# Nanobody substitutions against an Ogataea HIT domain-containing protein

Target, a HIT domain-containing protein from Ogataea: MSFRYVFAKYLKDPQSCPGLLFEDENVLIIEDMYPKSLVHYLIIPKENTSKTPQEAFKDEQFIAKIQKYVDKASEMVLSKWSASYETPISKQNIIVCCHSVPSLANLHIHVMTDDLCSNRLKNKKHYNSFATPFAIKWTEFPLAADDPRHSPEHCNLLLKGDLIHNGINYRSSFRRLRQELDRKRDTIVTNRKRRAAQDEESGRKKANTLTSPPH

Starting nanobody, numbered sequentially along the chain: QVQLVETGGGLVQAGGSLRLSCVASGGISSIFSIGWFRQAPGKERDFVAGIASSTGVTYYQDSVKGRFTISRDNAKNTVYLQMNSLKPEDTAVYYCKATLLIGRTNSRRIDVWGRGTLVTVSS

Structure prediction before any mutation:
């Protein structure tokens, strides 16, 4: 349960967040610790922190307040991608969403590339949490009163649905889907080698290495 | 294009029952959810009951839970509202509504409404 409340720690002490990208009086913007796409950021509002997305984003003034940070984080995602990979993307390749039944306690918005091919995407639940209507797109808020995503039962059943990717039904076989996601990832990462080497050769301030501990 | 036709309204005594039908036609594969609203004289249109197309999950306004049941017959493209233990305050025009999500990311919402069917519950 302690990890369920990890964002509460960051809200109290933003400098304790290892992936902190931006902070002001209204939000934190951070790297997701367990990214599900090659670039995956979170916006964590400092207001309505214990509300569900459905509750918090009934308030159109709050939506309008957060919109500028959605725009900012989206540009940050595009910039990170452009610096990392040769494969071109645009704003159409950015997912901005909330999970309809979030697993972490505090309100947060996902801002990420749509590839879903990160090594940290490990199972069917991970994939379906972003690839189905379980991910409420930012532009859909506020939800209408009759939206079935007010029902946790409906939302949890979306997670259990068949794996659909590029029109192909993988049914329950995450293994077969992972093979295709791995192929996609390998293609993109091959292009990364050229850009990453060029950045290291330039000799700029790259003191902050990001690799996980070895063991 | 989705079209919705309601039937089954009428006059009933308090405590009685009615079953409403909503037949959907046209591009029904894009329906995300379908359900019932009602509008009493001088009131806004209020949600009553719905069913999610992909999961079949049903959900209800609190005031009708236990009295009303929504169901679906996929072979007939028909959604039903079984209304039991009717009260005078259930008197309203009942509308079928379908919500479609369209576009490449299913980000555009379109609502389609039926013409309505009048339910009158006498005391």
């Amino acid at each position: 349960m302690s990890f369920r409340y990890v964002f509460a720690k960051y809200l109290k002490d933003p400098q304790s967040c290892p992936g902190l990208l931006f902070e002001d009086e209204n939000v934190l913007i951070i790297e997701d610790m367990y990214p599900k796409s090659l670039v995956h950021y979170l916006i964590i509002p400092k207001e309505n922190t214990s509300k569900t997305p459905q509750e918090a984003f009934k308030d159109e003034q709050f939506i309008a307040k957060i919109q500028k940070y959605v725009d900012k984080a989206s540009e940050m995602v595009l910039s990170k991608w452009s610096a990392s990979y040769e494969t071109p993307i645009s704003k159409q390749n950015i997912i901005v969403c909330c999970h309809s039944v979030p697993s972490l306690a505090n309100l947060h918005i996902h801002v990420m590339t749509d590839d879903l091919c990160s090594n940290r995407l490990k199972n069917k639940k991970h994939y379906n949490s972003f690839a189905t209507p379980f991910a409420i797109k930012w532009t859909e808020f506020p939800l209408a009163a009759d939206d079935p995503r007010h029902s946790p039962e409906h939302c949890n059943l979306l997670l259990k649905g068949d794996l659909i990717h590029n029109g192909i039904n993988y049914r329950s076989s995450f293994r077969r889907l992972r093979q295709e996601l791995d192929r996609k990832r390998d293609t993109i990462v091959t292009n990364r080698k050229r850009r990453a080497a060029q950045d290291e050769e330039s000799g700029r301030k790259k003191a902050n290495t990001l690799t996980s501990p070895p063991h | 294009q989705v079209q919705l036709v309601e039937t089954g309204g009428g006059l009933v005594q308090a405590g009685g029952s009615l079953r409403l039908s909503c037949v959907a036609s046209g591009g029904i594969s894009s329906i995300f959810s379908i359900g019932w609203f009602r509008q009493a004289p001088g009131k806004e249109r209020d949600f009553v009951a719905g069913i999610a197309s992909s999961t079949g999950v049903t959900y209800y306004q609190d005031s009708v839970k236990g009295r009303f049941t929504i169901s679906r017959d996929n072979a007939k493209n028909t959604v039903y509202l079984q209304m039991n233990s009717l009260k005078p305050e259930d008197t309203a025009v009942y509308y079928c509504k379908a919500t479609l999500l369209i576009g490449r990311t299913n980000s555009r919402r379109i609502d389609v409404w039926g013409r309505g069917t009048l339910v009158t519950v006498s005391s």

All structures and outcomes here are computed predictions, not experimental measurements.

## CDR2 and its neighbours

If T55L is made in the binder's CDR2, predicted binding is far poorer than for the starting design, which is the initial baseline. T55 hydrogen-bonds to target H154 and rests against H154 and L157, both helical residues. Leucine is larger and lacks the hydroxyl, either of which may explain why the variant has no reliable modelled placement.

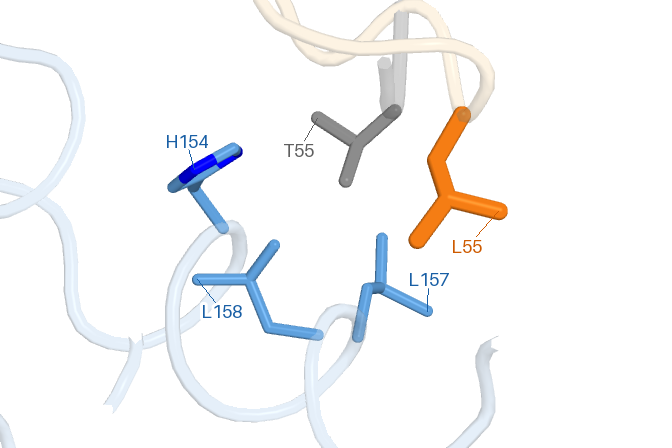
T55L beside target H154, L157 and L158, with the old side chain gray, the new one orange and target residues blue. Dashes in these pictures mark polar contacts in a single prediction; the text goes by what most predictions agree on, which may be fewer bonds.

With T55I installed, the nanobody is expected to be a far inferior binder. Its placement is again uncertain. Isoleucine keeps threonine's branched shape but cannot form the hydrogen bond to target H154, suggesting that branching alone is insufficient.

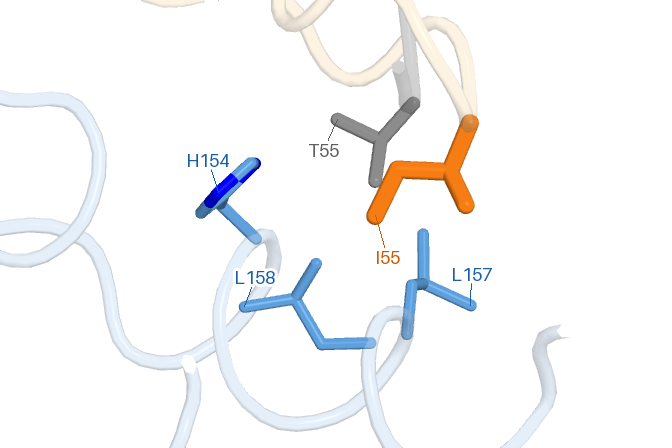
T55I beside target H154, L157 and L158.

Benchmarked against the baseline, the variant combining S33D, A52V and S54P ranks far lower for predicted binding. Binder S33, in CDR1, and A52 originally lie against target P148, with A52 also meeting H154, while S54 grazes H154 and L158. The variant docks differently: D33 only brushes target H154 and L158, V52 brushes L158 and G161, and P54 contacts D162. Crowding near P148 could cause the shift, but no single substitution can be blamed.

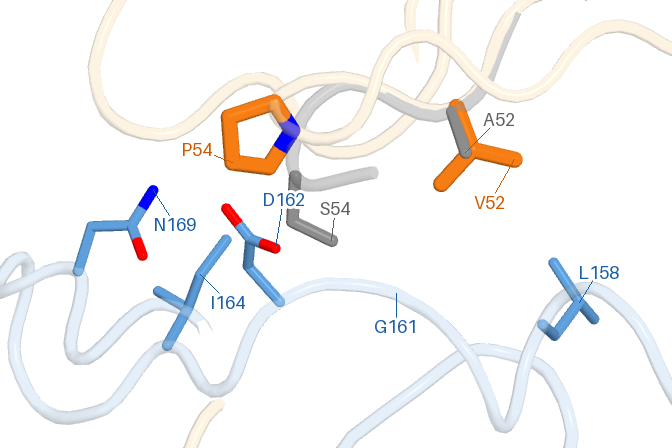
S54P and A52V near target L158, G161, D162, I164 and N169, with the old binder overlaid on the new pose.

If Y59D is made, binding is likely to be poorer. Binder Y59 lies against target loop residue D146 and nearby P148, and hydrogen-bonds to the D146 backbone. Aspartate holds no stable contact, and its charge may repel D146. Binder K97 also loses its packing against D146, and new CDR3 contacts with target P133, Q92 and D114 apparently fail to compensate.

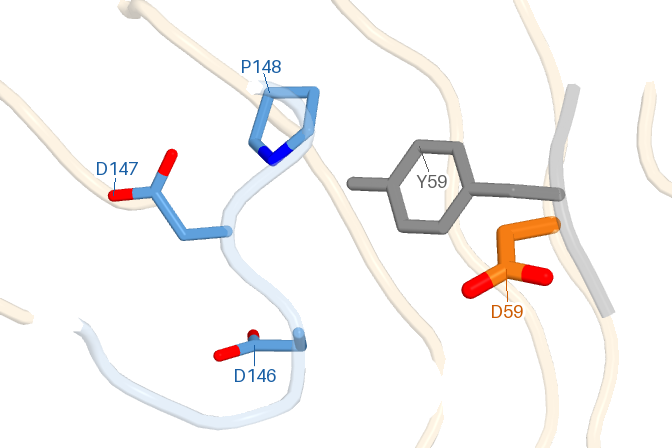
Y59D beside target D146, D147 and P148.

With Y59I installed, the nanobody is predicted to be an inferior binder. Isoleucine keeps contact with target P148 and adds S151 but loses D146, as does the packing from binder K97. CDR3 gains contacts with target P133, D114 and K137. Since isoleucine is uncharged, lost coverage of D146 is a plausible cost common to both replacements.

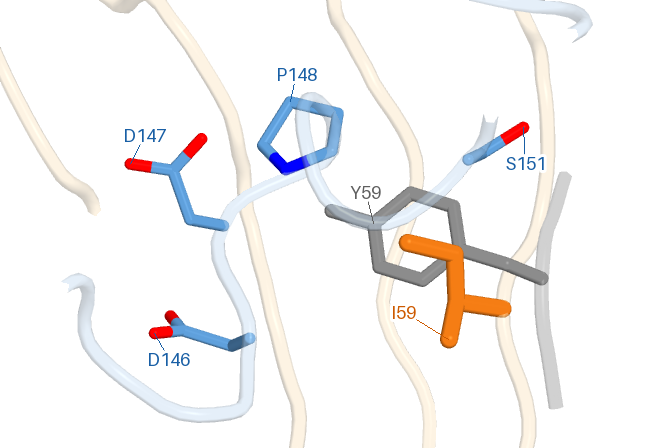
Y59I beside target D146, D147, P148 and S151.

Against the baseline, the variant carrying S33Y, A52N and T55S ranks far lower for computed binding. It cannot be placed with confidence, so the fate of the original contacts with target P148, H154 and L157 is unknown. Larger side chains at binder positions 33 and 52 may crowd P148, and serine lacks threonine's methyl group, but these effects cannot be separated.

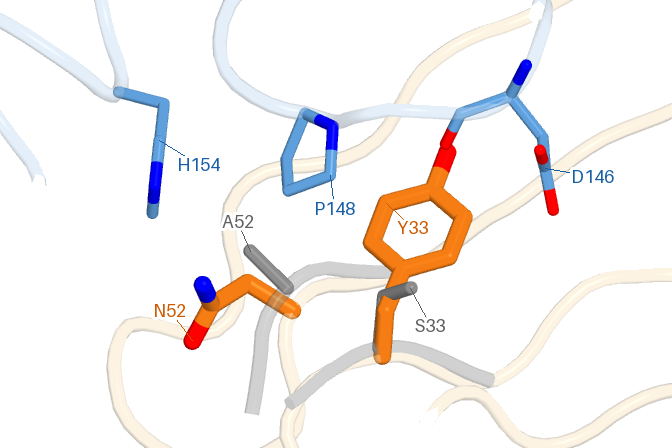
S33Y and A52N near target D146, P148 and H154, with the variant overlaid on the baseline pose.

If S54H is made, binding is expected to be much poorer. Binder S54 only skims target H154 and L158, and histidine makes no persistent contact. So small a change in contacts does not explain the drop.

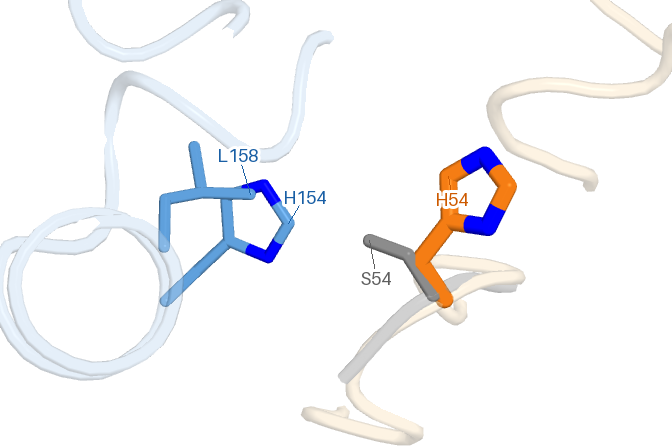
S54H beside target H154 and L158.

With Y59F installed, the nanobody is modelled as a roughly equivalent binder, and the baseline keeps Y59. Phenylalanine gives up the hydrogen bond to the target D146 backbone but still covers D146 and P148. Together with Y59D and Y59I, this suggests that the aromatic ring matters more than its hydroxyl.

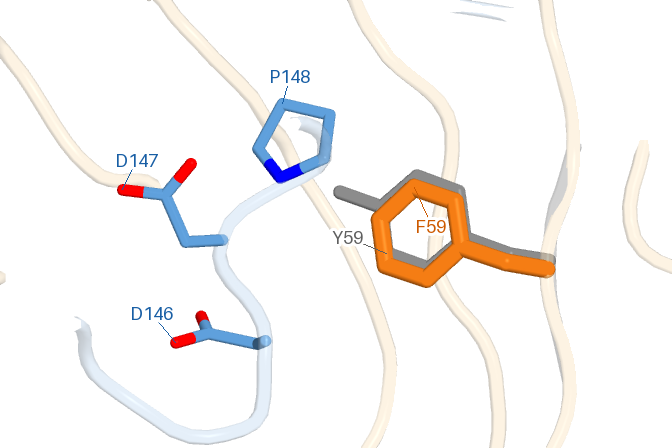
Y59F beside target D146, D147 and P148.

## CDR1 and CDR3

Compared with the baseline, the variant combining F32E, R104I and T105Y ranks higher for predicted binding, and all three substitutions are carried forward. Binder F32 lies against target P133, P148 and R149, whereas E32 merely grazes P133. In CDR3, neither R104 nor I104 holds a stable contact, and position 105 brushes target K137 before and after. The contacts do not explain the gain, and no substitution can be credited alone.

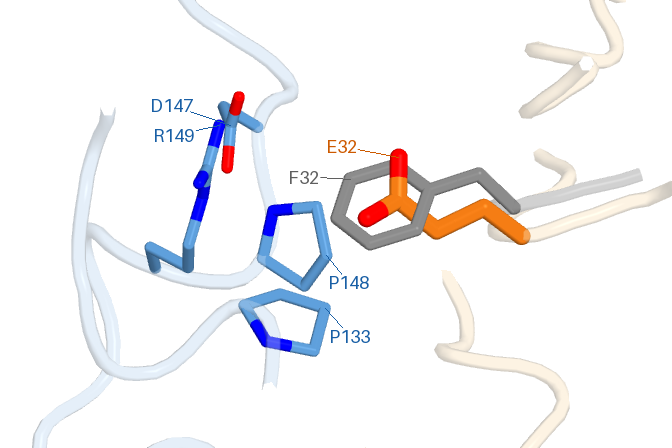
F32E beside target P133, D147, P148 and R149.

If S33A is made in this new baseline, binding is likely to be poorer. Both serine and alanine sit against target P148, so the contacts show no cause. The missing hydroxyl may normally help to shape CDR1.

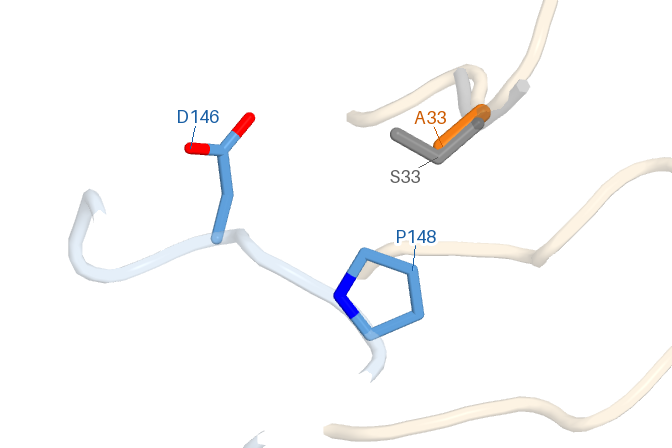
S33A beside target D146 and P148.

With K97R installed in CDR3, the nanobody is predicted to be a far inferior binder. Lysine both packs against target D146 and forms a salt bridge with it, while arginine keeps only the bridge. Binder S33 also loses its packing with P148, and framework F37 with D146, although CDR3 gains contacts with target P133, I95 and D114. The broader arginine head group probably disturbs a close fit that charge alone cannot preserve.

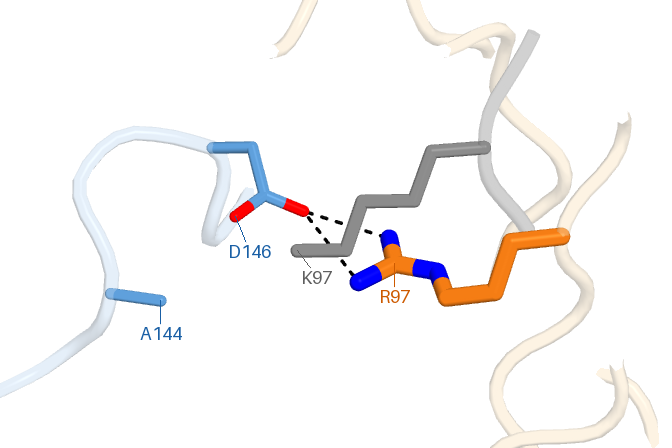
K97R beside target A144 and D146.

Benchmarked against the baseline, the S107P variant ranks higher for predicted binding and becomes the new baseline. Binder S107 has no lasting contact, whereas proline settles against target K137, in a strand, and E140, in a helix. Its ring may suit the aliphatic portions of these charged side chains, and its restricted backbone may steady CDR3.

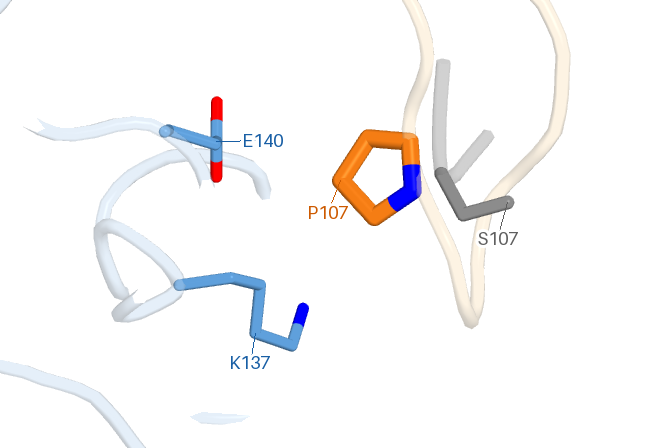
S107P beside target K137 and E140.

If R109Y is made, predicted binding is far poorer. Binder R109, paired with target D146 in the starting design, now forms a salt bridge with E140 while lying near the like-charged target R149. Tyrosine removes the charge, and no dependable docking emerges. The salt bridge appears to be worth more than any relief from repulsion.

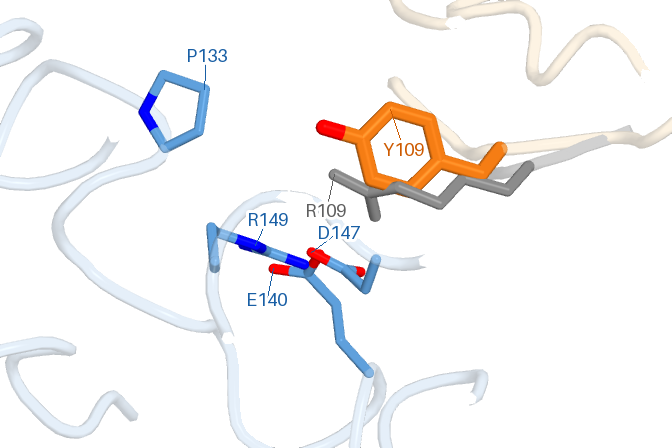
R109Y near target P133, E140, D147 and R149, with the variant overlaid on the baseline pose.

## Around target H154 and P148

With V57L installed in CDR2, the nanobody is expected to be a far inferior binder. Both side chains contact target E153 and H154, but binder A52 loses its packing with H154, while R109 gains a salt bridge to target D147. The longer leucine may push CDR2 out of its close fit, although the contact changes are modest for so large a drop.

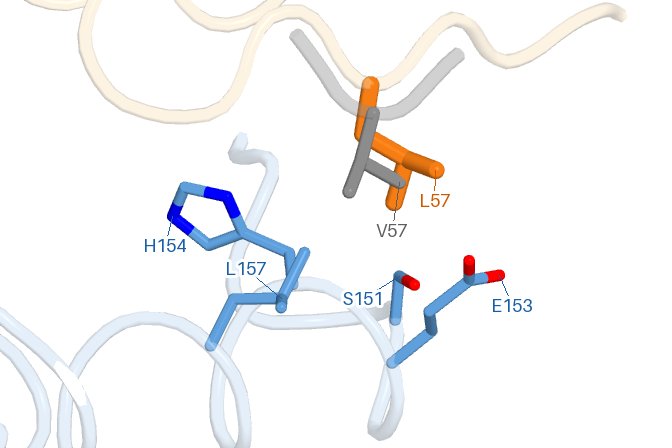
V57L beside target S151, E153, H154 and L157.

Set against the baseline, the variant combining E32F, S54E and I110Y ranks about equally for predicted binding and is not carried forward. Binder E32 has no stable contact in the baseline, and restoring phenylalanine recovers target P133, P148 and R149. E54 grazes only target L158, where serine also grazed H154, and binder position 110 has no persistent contact either way. Binder I104 gains a backbone hydrogen bond to target K137 and Y105 meets target I95 and D114, but R109 loses its bridge to E140. These gains and losses may cancel.

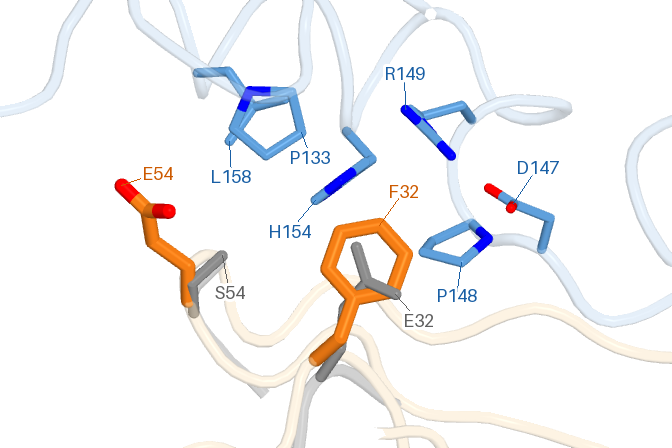
E32F and S54E near target P133, D147, P148, R149, H154 and L158.

## The whole interface

The best design carries F32E, R104I, T105Y and S107P. It ranks far above the starting nanobody for predicted binding, and its interface is modelled with confidence.

Final sequence: QVQLVETGGGLVQAGGSLRLSCVASGGISSIESIGWFRQAPGKERDFVAGIASSTGVTYYQDSVKGRFTISRDNAKNTVYLQMNSLKPEDTAVYYCKATLLIGIYNPRRIDVWGRGTLVTVSS

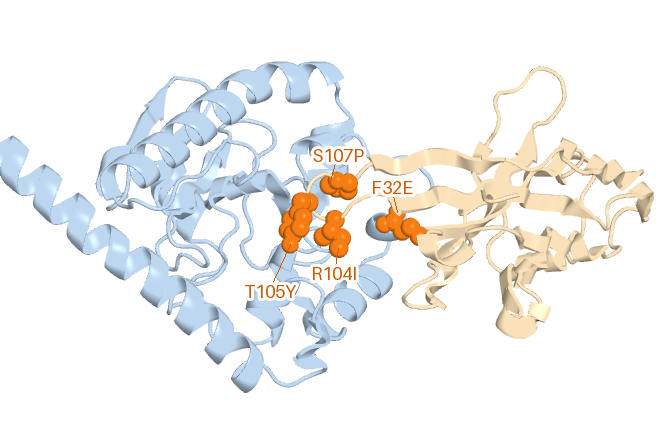
The final complex, with the target pale blue, the binder pale orange and side chains that differ from the start as orange spheres.

The predictions favor a binder that surrounds target D146 and P148 with aromatic rings and a close-fitting positive charge. Framework F37 and F47 lie against D146, position 59 accepts tyrosine or phenylalanine, and position 97 prefers lysine to arginine. Along target P148 and the H154 helix, they favor the compact binder residues S33, A52, S54, T55 and V57, although A52 is changed only in combination. In CDR3, they favor proline at 107 against target K137 and E140, and arginine at 109 to pair with E140. Binder position 32 need not be aromatic, at least alongside I104 and Y105.

The predictions argue against enlarging binder positions 54, 55 or 57, and against removing the hydroxyl at 33, the ring at 59 or the charge at 109. Extra contacts elsewhere are not expected to make up for a poorer fit around target D146, P148 and H154.